Side-chain changes in a minibinder against a YqcC-like protein

The starting design was a 79-residue, four-helix minibinder set against a YqcC-like domain-containing protein from Enterobacterales.

Target sequence: MTLHQQVRQRLFDIEQAMRDAEIWQPQPPARAAFDSVEPFCIDTMEAQQWLQWILLPRMHALLDRDAPLPQRFALTPYFEEALPEAQALLQQLRQLDSLLGGEAHD

Starting binder: MVDFEKQYRRLYRLFKRFLEEARREGDEKSVEAWEKLLESMEKIKSIPSEEERRRILYPLFRMALRLSGYFWEFFDRIN

Modelled complex:
């Protein structure tokens, strides 16, 4: 499998893990939440909302365009503190970090 | 609006993890920088206004991400 195919598969596995943990939402946050200028939209979104409504769509869009993927990309440190109970999700995030050259400590 | 106390505790633990990583790697320059960021985090506790606490916390988070080397270019372009 190519790197892009592996990353695509990981994004689907992340979605499934969020559904299994019952943190996947059918409705997006209010439009104003998307106007945040802070990393992870930390002022307007919970961690799982940013993952579902910003990260996943943007990563799929990069893959759809065959665009370069971000480097030194690590989600796991933040999500381990924000969603410590979601261990299946955290495992998928660690695998995504590994594919993108980031390394989560823990 | 996200609960400030929850975000404060998450970020405090995150910065501590990065400090501990810098200590394990022997990166003295990073250790000093993380120690200063954590001092600033501690000073937030004494500020009575939540609005003012948020105004200080979020720039500290941006500084922490830049210091860590994680995500800076990604967040500049996405959020």
């Amino acid at each position: 499998m190519t790197l892009h195919q592996q990353v695509r598969q990981r994004l689907f596995d992340i979605e499934q893990a969020m559904r299994d943990a019952e943190i996947w939402q059918p409705q997006p946050p209010a439009r104003a939440a998307f106007d945040s200028v802070e990393p992870f939209c930390i002022d307007t979104m919970e961690a799982q909302q940013w993952l579902q409504w910003i990260l996943l769509p943007r990563m799929h869009a990069l893959l759809d365009r065959d665009a370069p993927l971000p480097q030194r990309f690590a989600l796991t440190p933040y999500f381990e503190e924000a969603l410590p109970e979601a261990q299946a999700l955290l495992q998928q995030l660690r695998q995504l970090d590994s594919l993108l050259g980031g390394e989560a400590h823990d | 609006m996200v609960d400030f106390e929850k975000q404060y505790r998450r970020l405090y633990r995150l910065f501590k993890r990065f400090l501990e990583e810098a200590r394990r790697e022997g990166d003295e320059k990073s250790v000093e920088a993380w120690e200063k960021l954590l001092e600033s985090m501690e000073k937030i506790k004494s500020i009575p206004s939540e609005e003012e606490r948020r105004r200080i916390l979020y720039p500290l988070f941006r500084m922490a991400l830049r210091l860590s080397g994680y995500f800076w270019e990604f967040f500049d372009r996405i959020n």

Binder helix 1 presented Lys6, Arg10, Arg13 and Arg17 to the target's acidic Glu46, Glu80 and Glu81. Helix 3 lay along the target loop carrying Pro39, Phe40 and Ile42, while helix 4 brought hydrophobic side chains to the target's Trp50, Leu55 and Phe73. All structures and binding effects here were computed, not measured. Each trial changed the working design, meaning the best one so far.

1. Put simply, R77L was predicted to leave the binder sticking to the target just as before. Neither arginine nor leucine at this helix 4 position made a lasting target contact, so removing the charge had little to disturb. Arg77 stayed.

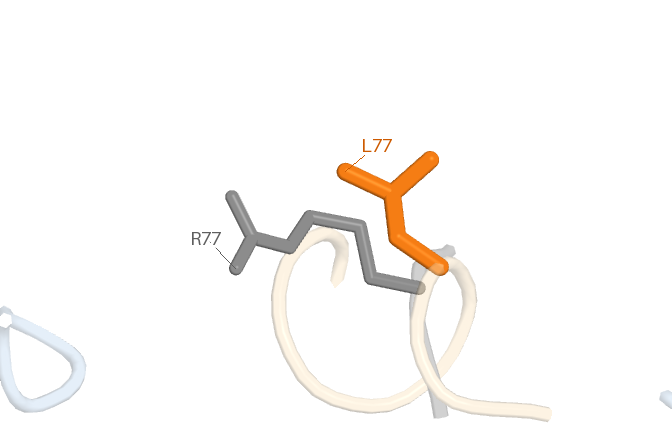
R77L, with the old side chain gray and the new one orange; target residues, blue in these close-ups, are too distant to appear here. These views use one predicted model apiece and draw its polar contacts as dashes; the text goes by what most predictions agree on, which may be fewer bonds.

2. For the binder in complex with the target, L37I was modelled as affinity-neutral. Both isomers, on helix 2, stayed out of the interface. Binder Gln7 lost its hydrogen bond to the backbone of target Ile42, at no apparent cost. Leu37 was retained.

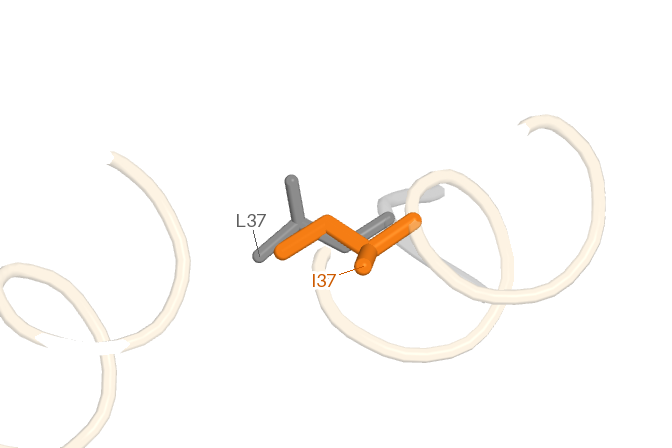
L37I, with no target residue near enough to draw.

3. With F61I, predicted affinity for the target worsened. Phe61, on helix 3, rested against the target's Pro39, Phe40 and Ile42, whereas isoleucine no longer reached Phe40. A broad aromatic ring probably covered this nonpolar loop better than a short, branched side chain could. Phe61 stayed.

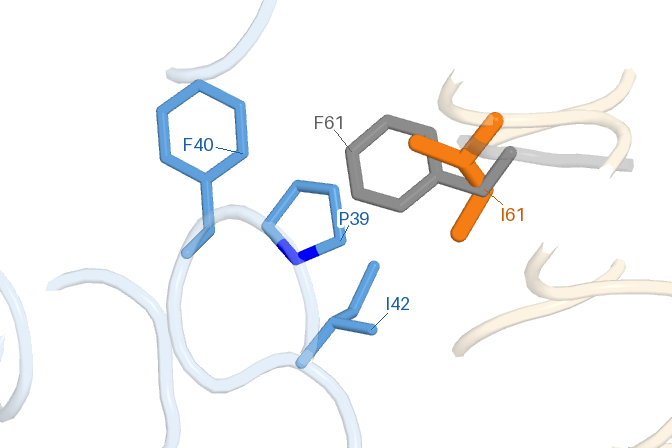
F61I beside target Pro39, Phe40 and Ile42.

4. F71G on the binder left computed binding flat against the working design. Phe71, in the loop before helix 4, only grazed target Arg72 and Phe73, and glycine instead made a main-chain hydrogen bond with the Arg72 backbone. That gain may have offset two losses: binder Gln7's packing against target Ile42, and binder Arg17's salt bridge to target Glu81. The change was not kept.

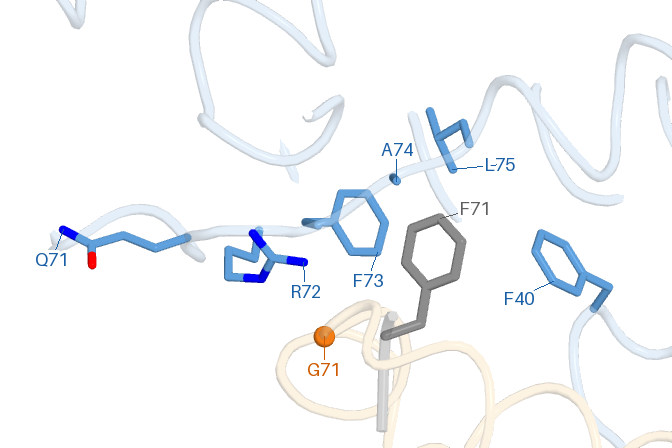
F71G with target Phe40 and the stretch from Gln71 to Leu75.

5. The R17Y variant was expected to bind far less avidly than the working design. Arg17, on helix 1, lay against target Pro77 and formed salt bridges with Glu80 and Glu81. Tyrosine touched the target's Ala74, Pro77 and Glu103 but had no charge to offer the two glutamates, which probably explains the drop. Binder Arg10 also lost its hydrogen bond to the backbone of target Ala82. Arg17 remained.

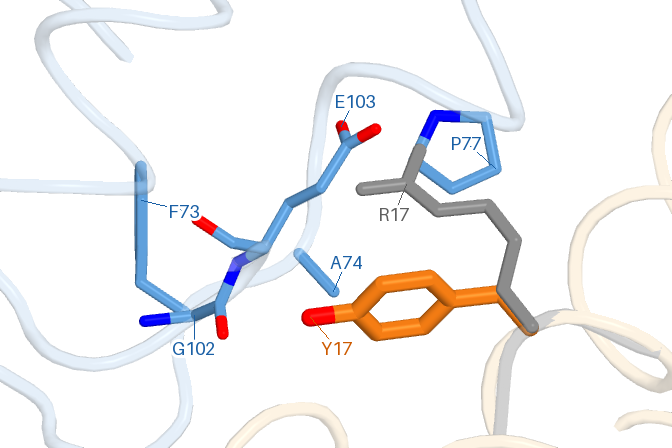
R17Y, with the old binder laid onto the new pose, near target Phe73, Ala74, Pro77 and Glu103.

6. F71R, when compared with the working design, produced equivalent predicted binding. The new loop arginine leaned on target Arg72, which phenylalanine had only brushed. Any benefit from closer packing may have been cancelled by bringing like charges together. Phe71 stayed.

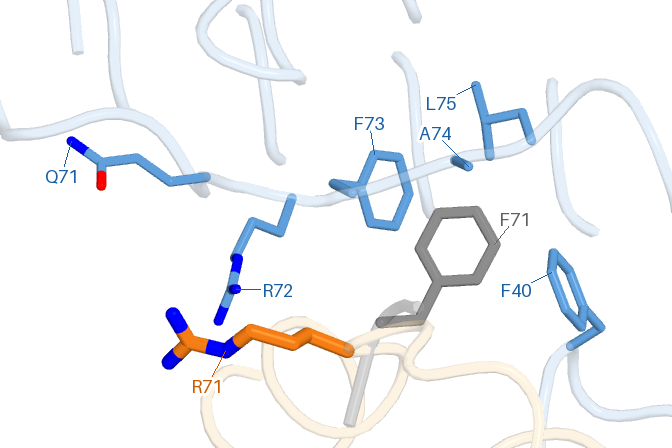
F71R with target Phe40, Arg72, Phe73 and their neighbours.

7. N79Q made the binder stick more tightly in the prediction. Asn79, the last residue, had only skimmed the target around Ser36, Glu38 and Cys41. Glutamine hydrogen-bonded to target Trp50 and to the backbone of Glu38 and Phe40, its extra methylene presumably bringing the amide within reach. Nearby, binder Phe74 gained contact with target Leu75, and binder Arg77 now met target Pro70 and hydrogen-bonded to the Pro68 backbone. This became the working design.

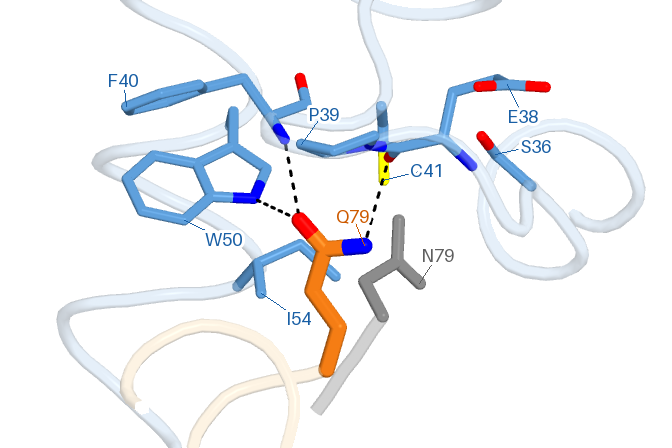
N79Q among target Ser36, Glu38, Phe40, Cys41 and Trp50.

8. In the modelled complex, R10I was an affinity-enhancing change. Arg10, on helix 1, had formed a salt bridge with target Glu46 and met Ala82 through packing and a backbone hydrogen bond. Isoleucine gave up the polar bonds and settled against the target's Tyr78, Glu81 and Ala82, suggesting that this spot suited compact nonpolar packing better than a flexible charge. Elsewhere, binder Trp72 gained contact with target Pro39, while binder Ile78 left target Pro70. The working design now carried N79Q+R10I.

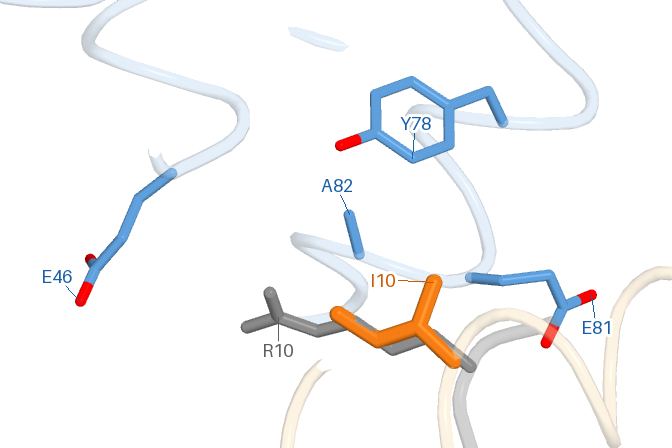
R10I beside target Glu46, Tyr78, Glu81 and Ala82.

9. With S30K, predicted affinity was maintained. Neither serine nor lysine on helix 2 engaged the target consistently, so the added charge found no stable partner there. Ser30 was retained.

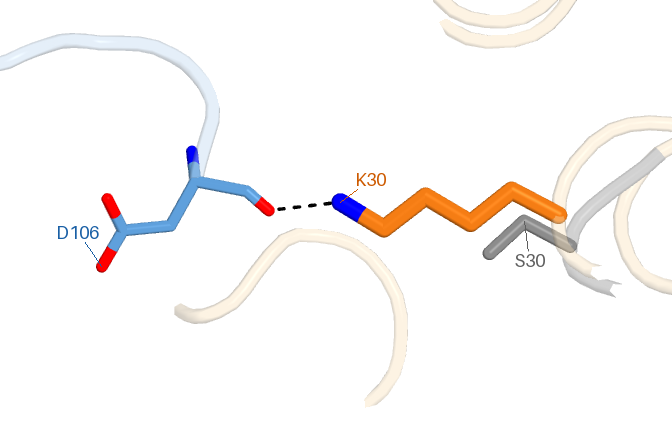
S30K with target Asp106.

10. R17W sent computed binding far down relative to the working design. Tryptophan kept the contact with target Pro77 but lost the salt bridges to Glu80 and Glu81. Along helix 1, binder Leu14 and Phe18 also came away from target Glu81 and Pro77, respectively. As with tyrosine, aromatic bulk seemed a poor substitute for positive charge, and Arg17 stayed.

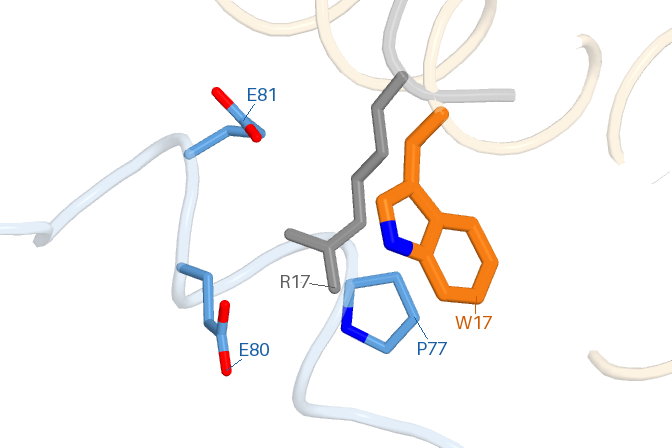
R17W beside target Pro77, Glu80 and Glu81.

11. The R77L variant, made on the updated background, was expected to bind about as well as the working design. Position 77 now touched the target, and both side chains allowed its backbone to hydrogen-bond to target Arg58. Leucine exchanged arginine's bond to the target's Pro68 backbone for nonpolar contact with Leu62 and Pro70, apparently an even trade. It was not carried forward.

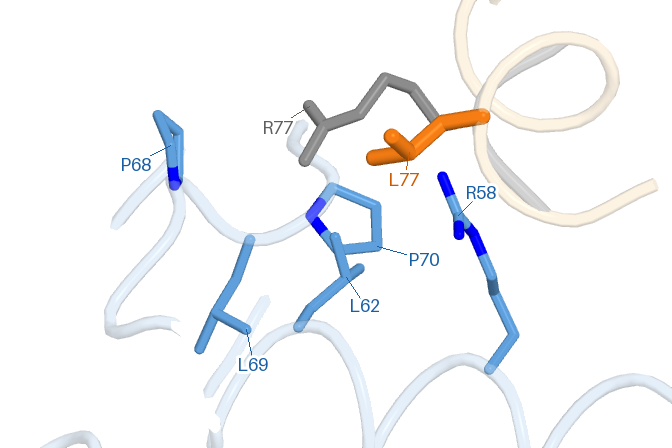
R77L with target Arg58, Leu62, Pro68, Leu69 and Pro70.

12. F61K, compared with the working design, produced far looser predicted binding. Lysine kept contact with target Ile42 and formed a salt bridge with Glu38, but let go of Pro39 and Phe40. Its helix 3 neighbours Tyr58 and Arg62 lost their packing against target Ile42 and Pro39, respectively, although binder Leu14 gained target Tyr78. The new ion pair apparently could not replace the ring's hydrophobic cover. Phe61 remained.

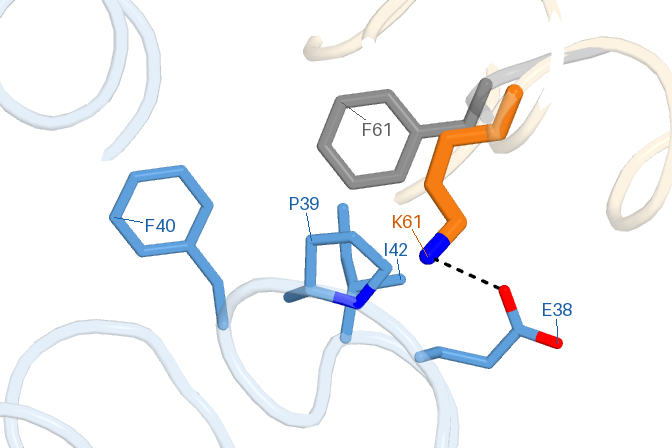
F61K beside target Glu38, Pro39, Phe40 and Ile42.

13. Put simply, F71G was now predicted to make the binder stick far less tightly. Phe71 had come to rest against target Arg72, and glycine again replaced it with a hydrogen bond between the backbones. This time the binder shifted: its Phe75 lost target Pro39 and Phe40, and its Phe74 traded target Trp50 for Leu62. A more flexible loop may have let helix 4 slip, though the contacts do not establish why the earlier background tolerated it. Phe71 stayed.

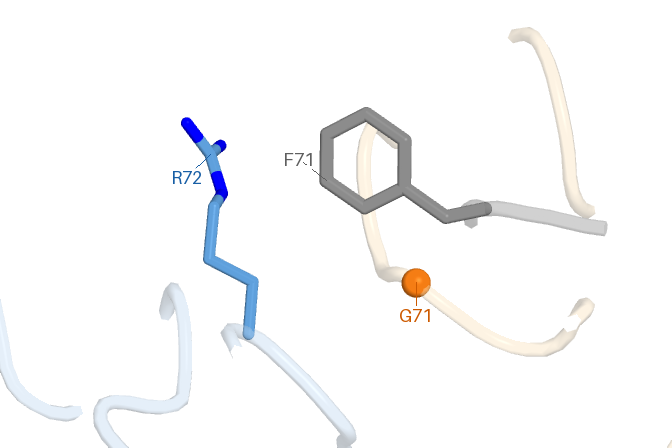
F71G beside target Arg72.

14. For the modelled complex, K6H was affinity-neutral. Lys6, on helix 1, had formed a salt bridge with target Glu46, while the shorter, mostly uncharged histidine made no persistent contact. That bridge probably contributed little, as is common for ion pairs exposed to water. Lys6 was retained.

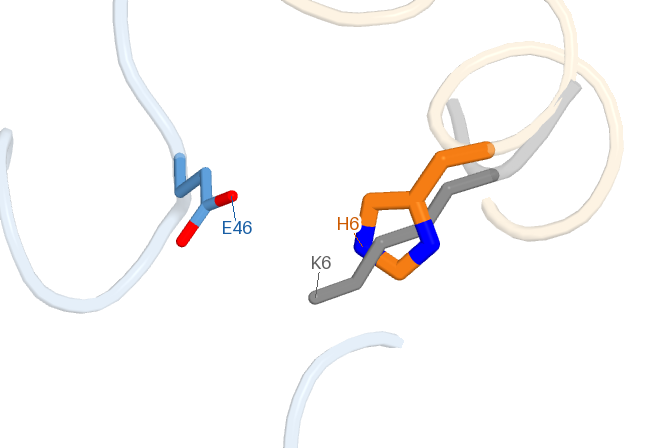
K6H with target Glu46.

15. With F61I repeated on the current working design, predicted affinity worsened sharply. Isoleucine again held target Pro39 and Ile42 but missed Phe40. Binder Phe71 picked up that contact, yet binder Trp72 lost target Pro39, and binder Arg77 lost its backbone bond to target Arg58. Binder Leu14 also moved from target Glu81 to Tyr78. These wider rearrangements may explain the heavier penalty than in trial 3. Phe61 stayed.

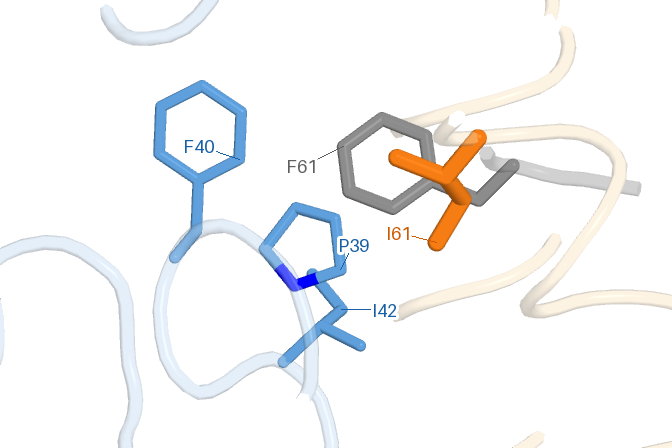
F61I with target Pro39, Phe40 and Ile42.

16. V2Y left computed binding level with the working design. Val2, in the N-terminal loop, lay against target Asp43, Thr44 and Met45, whereas the larger tyrosine met Glu46 and hydrogen-bonded to the Ala47 backbone. Among other shifts, binder Met1 gained target Thr44 and binder Lys6 lost its bridge to target Glu46. Gains and losses seemed to balance, and Val2 remained.

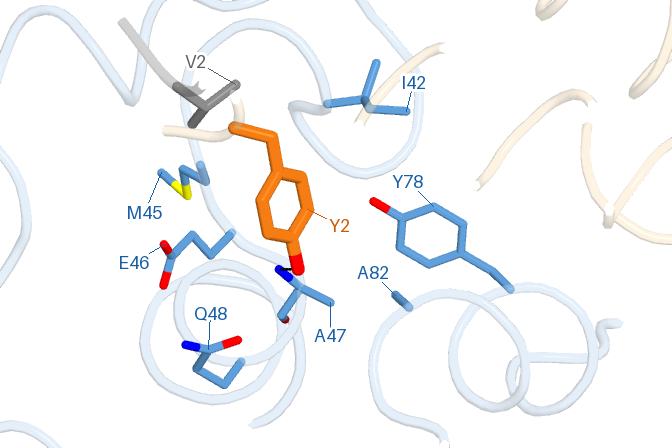
V2Y among target Ile42, Met45, Glu46, Ala47 and Gln48.

The best design overall was R10I+N79Q, predicted to bind far better than the start, with a confidently modelled interface.

Final binder: MVDFEKQYRILYRLFKRFLEEARREGDEKSVEAWEKLLESMEKIKSIPSEEERRRILYPLFRMALRLSGYFWEFFDRIQ

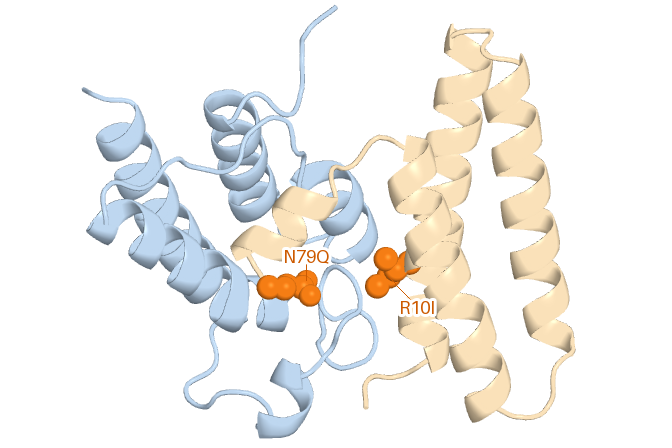
The final complex, with the target pale blue, the binder pale orange and the R10I+N79Q side chains as orange spheres.

Against this target, the predictions favor an aromatic ring at binder position 61, spanning the target's Pro39, Phe40 and Ile42, and arginine at 17, paired with its Glu80 and Glu81. They favor a compact hydrophobe such as isoleucine at binder position 10, against target Tyr78 and Ala82, and glutamine at 79, long enough to reach the target's loop backbone and Trp50. Binder Phe74, Phe75 and Ile78 supplied further nonpolar packing, but were never varied. The changes tried at binder positions 2, 6, 30, 37 and 77 made little difference. The predictions argue against aromatics at 17, isoleucine or lysine at 61, and glycine at 71 once Ile10 and Gln79 are in place.